An arginine stood on a helix of the target, an EthD family reductase from Chitinophaga. Its side chain offered a binder both a greasy stem to lean on and a positive tip to pair with. Around it lay a mostly helical site, bordered by strands and mixing hydrophobic and charged residues.

The target sequence: MKTTLSLVLLSIGFLFSCQQQPPAVSSNSSVSVNSSDSTDSPVTRKGMIKVTILYPYSEGKHFDMHYYEHTHMPLVATLMGDSLKAVKIDKGIASGRPGEPLPFAAIGYLYFERLSAYENALAPYADTIRKDIAKYTDIIPVIQVSEVLQ

The starting design, a 71-residue minibinder: MDKIEELMKILREVSEINPDLKEKIFILMIQLFSVGNEEDLIKVLKEAKEILEKHREELPEELEAVEKLLQ

Modelled complex:
């Protein structure tokens, strides 16, 4: 019955050179929702707080990208509410160092207007969000909170 | 309740009782997402204890709870 063959992966591999990336750029057309605000084309801008969540690649550990993209990060967005101004998700493709494995399997980005917005939004739900991580990965994330400079 | 969940609860209570500690407590909450072993957890617990010791008159129960997690 179940034969396994999950070679669906092959088609994904072929398409990354084309367009697996969906016109994500065009779906950034919702960024155009902000076009009436012509001083700020991107949703993010200097002075905002950026939370970067890095999942270091390690052979033998798993990362369920589908759950992360379609369940975990939407849960985070729901719980953070209006304080969360943007969410971005990256899948690792290659290392920039010759002969080295991919440094990160995935990277998530959360944007807030200021640090207090992030801290107030996260505090009631931090443990709920932390516990959901085990549902998609056994990678221990590395988290950096940064100020956007440009 | 695991130790990380217990510490998260304590940290929330501290922030509600003393809002001036919110930023320091928030940084500890972030660090708990990256705890991968007991050594990492002990570091966060020790930092929580140091903060709470400076506020023991106001936060005696929370300090005691952190001390129990360190045992």
């Amino acid at each position: 019955m179940k034969t396994t063959l999950s070679l669906v992966l092959l088609s994904i591999g072929f398409l990354f050179s084309c367009q697996q990336q969906p016109p994500a750029v065009s779906s950034n057309s919702s960024v155009s929702v902000n076009s009436s605000d012509s001083t700020d084309s991107p949703v993010t801008r200097k002075g905002m707080i950026k939370v970067t969540i890095l999942y270091p690649y390690s052979e033998g550990k798993h990362f369920d990208m589908h759950y992360y993209e379609h369940t975990h990060m939407p849960l985070v967005a729901t719980l953070m509410g209006d304080s969360l101004k943007a969410v971005k998700i990256d899948k690792g493709i290659a290392s920039g160092r010759p002969g080295e494995p991919l440094p990160f399997a995935a990277i998530g980005y959360l944007y807030f207007e200021r640090l207090s917005a992030y801290e107030n939004a996260l505090a009631p739900y931090a443990d709920t969000i932390r516990k959901d991580i085990a549902k998609y990965t056994d990678i221990i994330p590395v988290i950096q909170v940064s100020e956007v400079l440009q | 309740m695991d130790k990380i969940e217990e510490l998260m609860k304590i940290l929330r209570e501290v922030s509600e009782i003393n809002p001036d500690l919110k930023e320091k407590i928030f940084i500890l909450m972030i660090q708990l997402f990256s705890v991968g072993n007991e050594e990492d957890l002990i570091k966060v617990l020790k930092e929580a204890k140091e903060i709470l010791e400076k506020h023991r008159e106001e936060l005696p129960e929370e300090l005691e709870a952190v001390e129990k997690l360190l045992q």

All structures and binding outcomes described here were computed, and none was measured.

That arginine was R130; residues numbered above 100 are the target's, and the rest the binder's. At the start, D2 formed a salt bridge with R130, and the first helix laid I4, E5 and M8 along the stretch from A126 to K131. The second helix presented F26, M29, I30 and F33 to a largely hydrophobic surface. Each candidate was made from, and compared with, the baseline, meaning the best design up to that point.

## Candidate 1: positions 32 and 33

L32->Q/F33->D gave a far poorer predicted binder. Both swaps fell on the second helix, where L32 had only grazed R130 but F33 had nestled among the target's L122, A126, I129, R130, I133 and I143. The variant could not be placed reliably on the target. A short, charged aspartate was probably a bad match for that greasy hollow, though the two swaps were not tested apart.

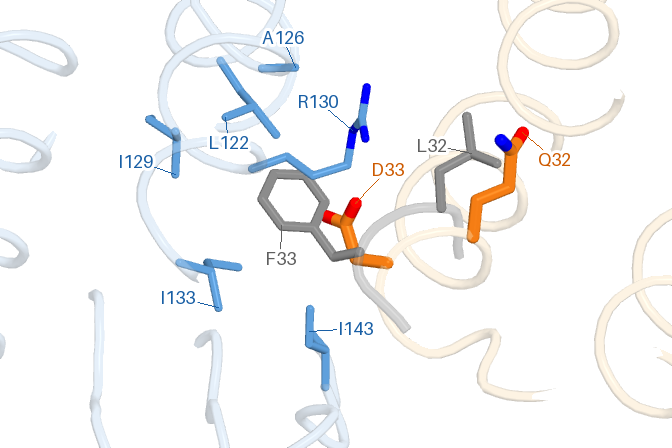
F33->D and L32->Q near the target's L122, I129, R130 and I143, with old side chains gray, new ones orange and target residues blue. Here and below, any dashes link polar atoms that lie close in one sampled model; some don't hold up in repeat predictions, and the text doesn't count them.

## Candidate 2: positions 5 and 26

With E5->Q/F26->Y, predicted affinity was much lower. Q5 still rested against D127 and K131, but losing the charge removed a salt bridge to K131 along with a repulsion from D127. Y26 kept Y118 and E119 while trading L122 for L115, perhaps shifting to make room for its hydroxyl. Either the broken ion pair or the altered ring packing could have been costly.

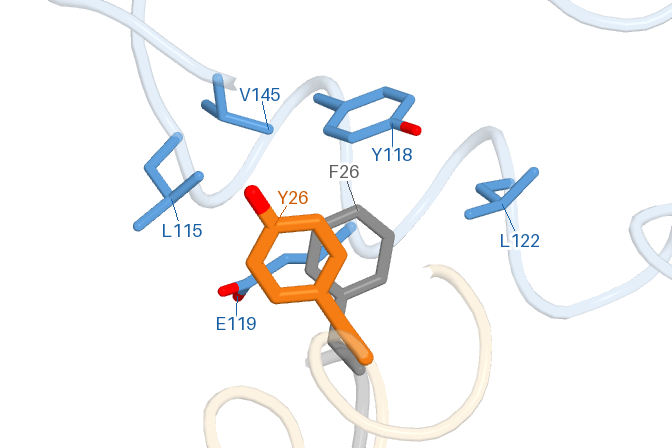
F26->Y beside the target's L115, Y118, E119 and L122.

## Candidate 3: positions 8 and 36

The calculation strongly disfavored M8->R/G36->K. R8 kept methionine's contacts with A126 and D127 and added a salt bridge to D127, but it also brought positive charge close to R130. In the loop, K36 leaned on I140, which glycine had hardly reached. Elsewhere, E5 stopped packing against K131, and E23 lost a backbone hydrogen bond to E119. The new salt bridge apparently could not offset the accompanying costs.

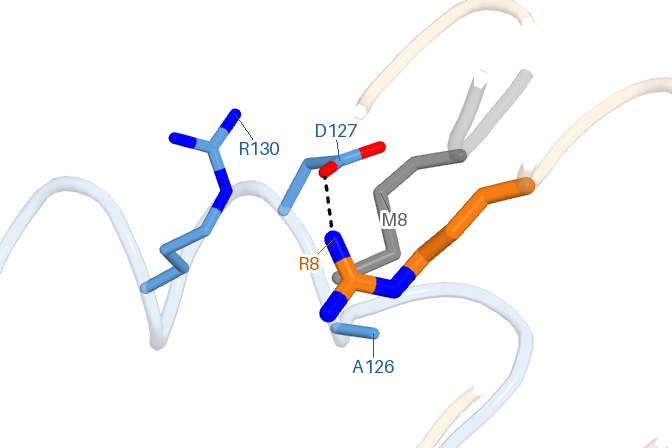
M8->R beside the target's A126, D127 and R130.

## Candidate 4: positions 33 and 36

F33->H/G36->D was predicted to bind far more weakly. No trustworthy pose emerged, so the new contacts were unknown. Histidine kept a ring at 33, but a smaller and more polar one, which plausibly suited the hollow around L122, I129 and I143 poorly. Replacing the flexible loop glycine near I140 with an acid may also have hurt.

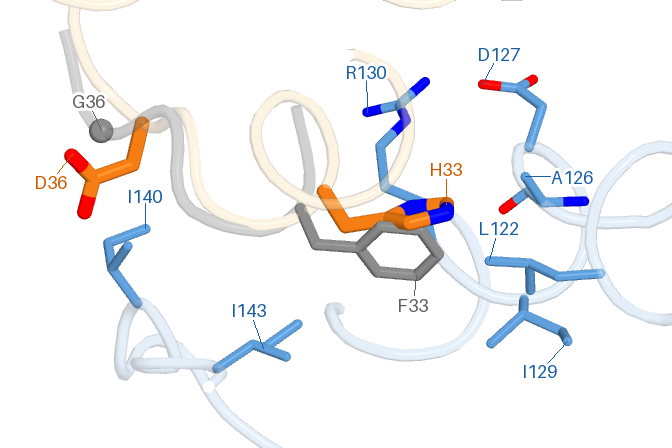
F33->H and G36->D, with the variant laid onto the earlier design's pose, near the target's L122, I129, R130, I140 and I143.

## Candidate 5: positions 12 and 21

R12->F/L21->V made a better predicted binder. On the first helix, R12 had only brushed A123 and P124, whereas F12 settled against both. Alanine and proline offer small nonpolar surfaces that a flat ring can cover, making this the likelier source of the gain, since position 21 had no lasting target contact before or after. E23 meanwhile lost its backbone hydrogen bond to E119 and sat near that residue's like charge. This candidate became the baseline.

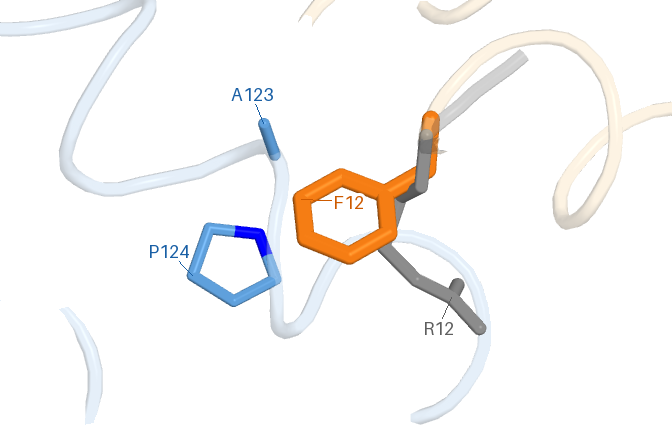
R12->F beside the target's A123 and P124.

## Candidate 6: positions 8 and 12

Predicted affinity was lower for M8->F/F12->R. F8 retained A126 and D127 and reached R130 as well. The restored R12 hydrogen-bonded to the backbone of P124 but gave up the ring's packing on A123 and P124. This fitted the idea that covering the patch was worth more than a hydrogen bond, although the bulkier F8 may have contributed.

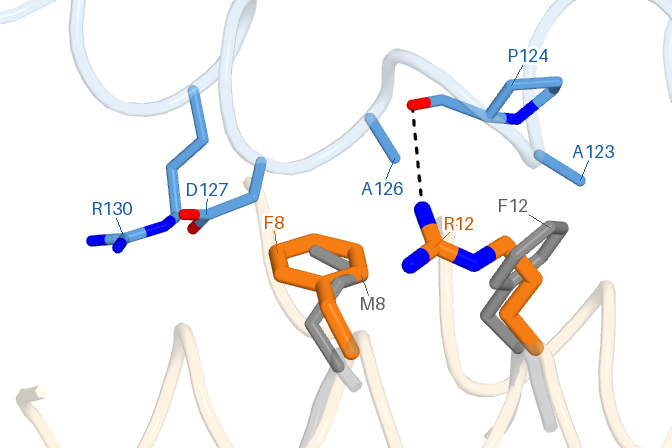
M8->F and F12->R with the target's A123, P124, A126, D127 and R130.

## Candidate 7: positions 2, 12 and 26

D2->E/F12->L/F26->L was disfavored by the calculation. E2 preserved the salt bridge with R130, and L12 still covered A123 and P124. The clearest change was at 26, where leucine touched E119 but no longer Y118 or L122. It seemed too small to span the surface that phenylalanine had covered.

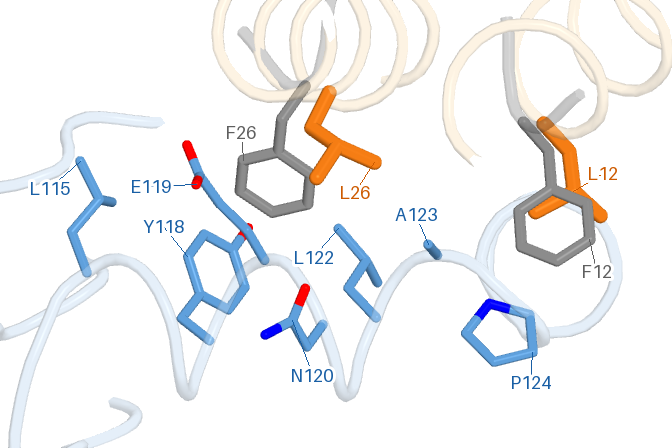
F26->L and F12->L near the target's Y118, E119, L122, A123 and P124.

## Candidate 8: positions 29 and 33

The pair M29->Q/F33->M was predicted to bind more weakly. On the second helix, Q29 exchanged methionine's packing on A123 for a hydrogen bond to its backbone and a contact with A126. M33 held on to L122, A126, I129 and I143 but let go of R130 and I133, while F26 picked up L115. Both swaps gave up some nonpolar contact, so the cost could not be assigned to either.

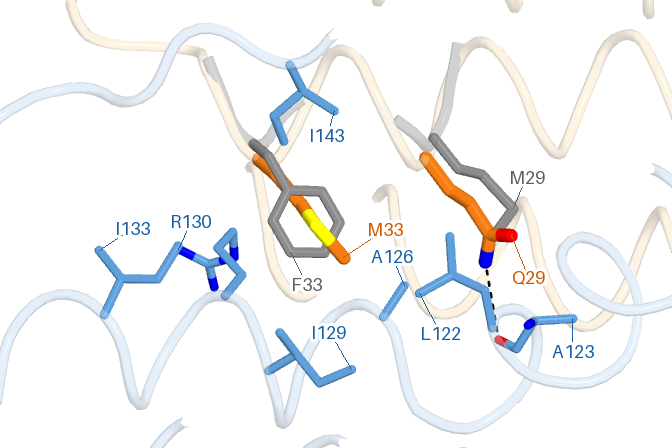
F33->M and M29->Q among the target's L122, A123, A126, I129, R130, I133 and I143.

## Candidate 9: positions 20 and 29

D20->K/M29->Q produced a poorer predicted binder. Position 20 stayed clear of the target with either charge, while Q29 left A123 for A126. Glutamine had now appeared at 29 in two weaker candidates, suggesting that this alanine-lined surface preferred a nonpolar partner. An indirect effect of the charge reversal at 20 remained possible.

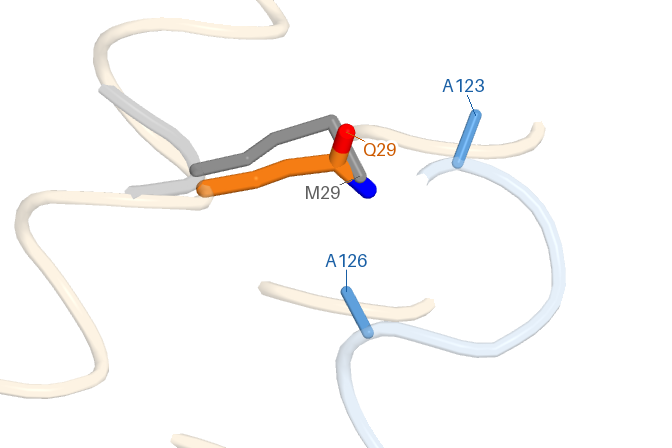
M29->Q beside the target's A123 and A126.

## Candidate 10: positions 30 and 33

For I30->V/F33->M, predicted affinity was lower. V30 still met Y118 and I143, but M33 kept only L122, I129 and R130, losing A126, I133 and I143. The binder shifted on the target, and S34 went from hydrogen-bonding to the backbone of P141 to simply resting against that residue. Trimming two neighboring side chains together may have left this end of the helix underpacked.

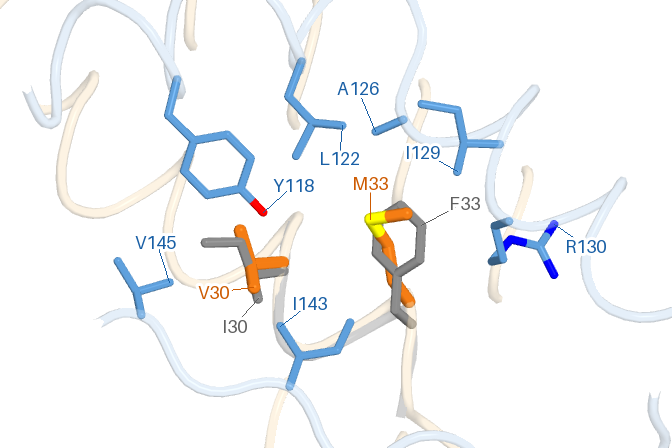
F33->M and I30->V near the target's Y118, L122, I129, R130 and I143.

## Candidate 11: positions 8, 12 and 20

M8->I/F12->H/D20->E left predicted affinity about unchanged. I8 took over methionine's contacts with A126 and D127, H12 lay on A123 and P124 as phenylalanine had, and E20 remained off the interface. M29 additionally touched A126. The first helix seemed to tolerate substitutions that preserved its packing, but with no gain the baseline stayed as it was.

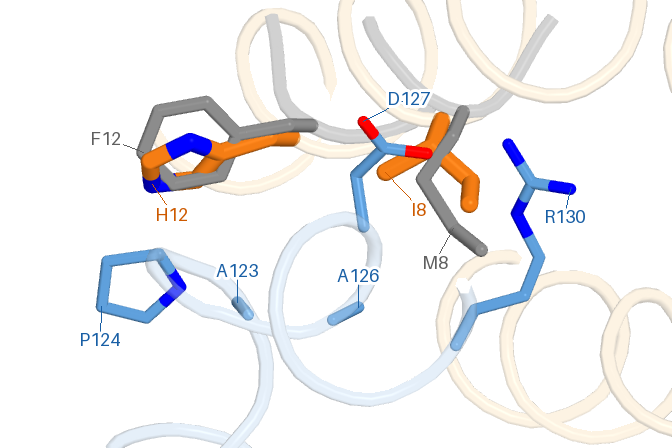
M8->I and F12->H with the target's A123, P124, A126 and D127.

## Candidate 12: positions 23, 30 and 34

E23->R/I30->V/S34->M was predicted to bind more tightly. Where E23 had faced the like charge of E119, R23 formed a salt bridge and packed against both E119 and L115. M34 gave up serine's hydrogen bond to the P141 backbone and lay on the strand residues V142 and I143. V30 kept I143 but lost Y118. The charge match and the added hydrophobic reach were both plausible sources of the gain, and all three swaps passed into the new baseline.

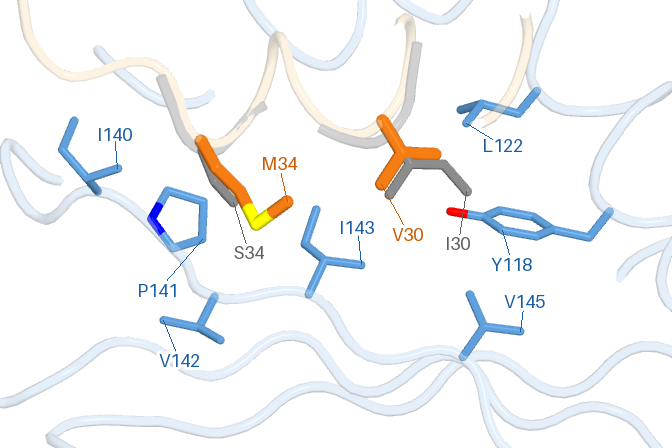
S34->M and I30->V near the target's Y118, P141, V142 and I143.

## Candidate 13: positions 4 and 23

The calculation disfavored I4->L/R23->F. L4 leaned on R130 just as isoleucine had, although nearby E5 lost its packing against D127. F23 kept L115 but had neither the salt bridge nor the packing with E119. Arginine probably suited this position because it could serve a greasy neighbor and an acidic one at once.

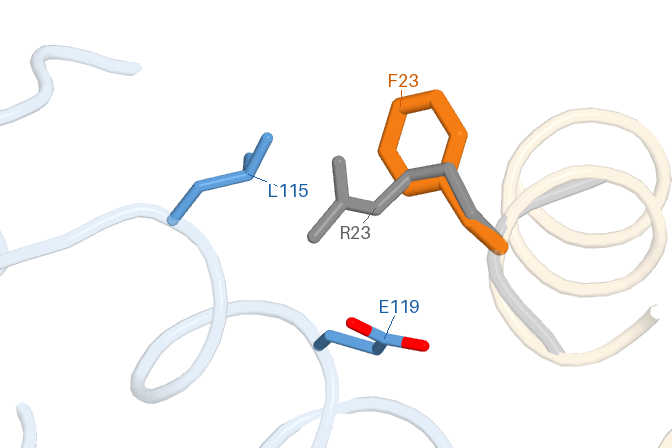
R23->F beside the target's L115 and E119, with the old binder laid onto the new pose.

## Candidate 14: positions 27 and 33

With I27->F/F33->M, predicted affinity was higher. I27, on the second helix, had made no sustained contact, but the longer F27 reached L115 and the strand residue V145. M33 retained L122, A126, I129 and I143 while releasing R130 and I133. Methionine at 33 had earlier appeared in two weaker candidates, so the new ring was the likelier benefit, with M33 perhaps merely tolerated in this setting. Both swaps entered the baseline.

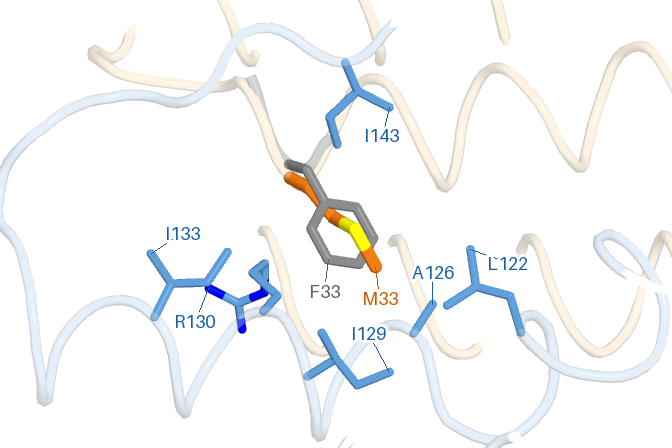
F33->M among the target's L122, A126, I129, R130, I133 and I143.

## Candidate 15: positions 8 and 26

M8->Q/F26->L yielded a much poorer predicted binder. In the baseline, M8 had covered A126 and D127, and F26 had spanned Y118, E119 and L122. The variant found no dependable pose, leaving no new contacts to inspect. Making one side chain polar and the other smaller may have loosened both helices at once.

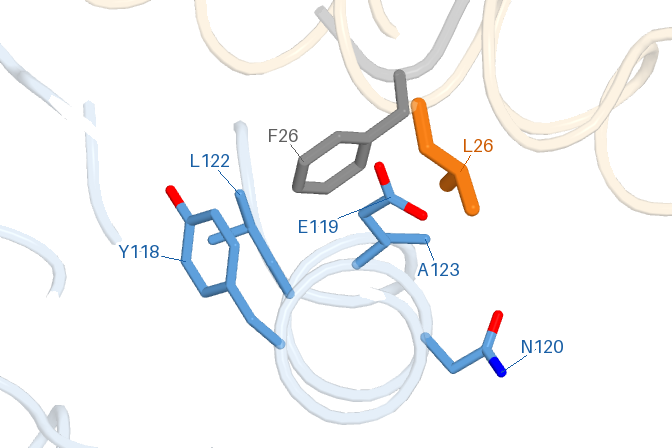
F26->L near the target's Y118, E119, L122 and A123.

## Candidate 16: positions 8 and 12

M8->F/F12->Q was predicted to bind more weakly. F8 again added R130 to its contacts, while Q12 hydrogen-bonded to the backbone of A123 instead of packing on A123 and P124. As in candidate 6, a flexible polar side chain seemed a poor substitute for the ring. Both candidates also carried F8, however, so its share of the loss stayed unknown.

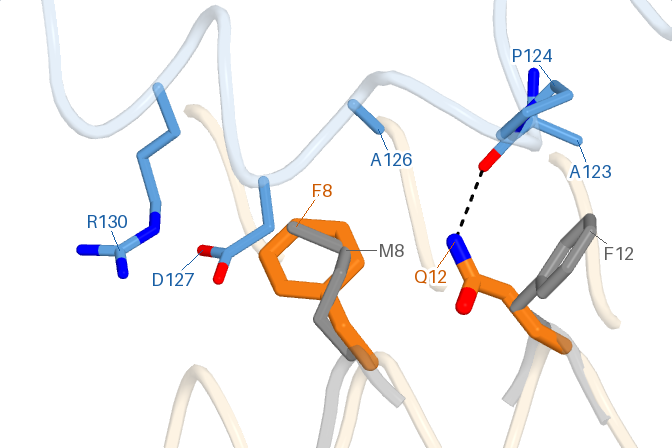
M8->F and F12->Q with the target's A123, P124, A126, D127 and R130.

## Candidate 17: positions 12 and 26

Predicted affinity was far lower with F12->H/F26->L. H12 maintained the contacts with A123 and P124, as it had in the neutral candidate 11. L26 touched E119 and A123 but lost Y118 and L122, and the disturbance spread as F27 came off V145 and M33 off A126. This pointed to F26 as a support for the packing of the whole second helix.

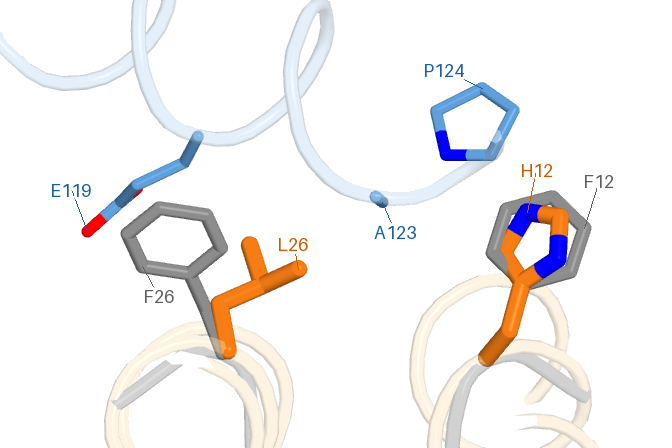
F26->L and F12->H near the target's E119, A123 and P124, with the old binder laid onto the new pose.

## The final design

The best design overall was candidate 14: MDKIEELMKILFEVSEINPDVKRKIFFLMVQLMMVGNEEDLIKVLKEAKEILEKHREELPEELEAVEKLLQ

It carried R12->F/L21->V/E23->R/I27->F/I30->V/F33->M/S34->M and was a far better predicted binder than the start. Its confidently modelled interface also included a hydrogen bond from the binder's K22 to the target's N120.

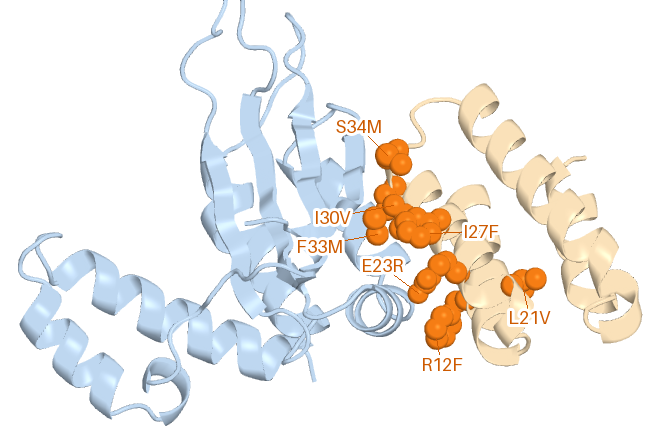
The final complex, with the target pale blue, the binder pale orange and side chains that differ from the start shown as orange spheres.

## What this target wanted

The predictions favored broad hydrophobic coverage, though swaps always came in groups and single-position lessons remained inferences. On the second helix, that meant phenylalanine at 26 against Y118 and L122, and phenylalanine or methionine at 33 in the hollow formed by L122, A126, I129 and I143. Methionine suited 29 over A123, while F27, V30 and M34 together covered L115 and the strand residues V142, I143 and V145. On the first helix, the calculation favored methionine or isoleucine at 8 and a ring at 12 over A123 and P124.

The favored charges complemented the target's, with arginine at 23 facing E119 and the retained acids at 2 and 5 facing R130 and K131. The predictions argued against leucine or tyrosine at 26, aspartate or histidine at 33, glutamine at 29, and arginine or glutamine at 8 or 12. Phenylalanine at 8 also appeared only in weaker predicted binders. On this surface, a new hydrogen bond seldom seemed to repay the packing given up to make it.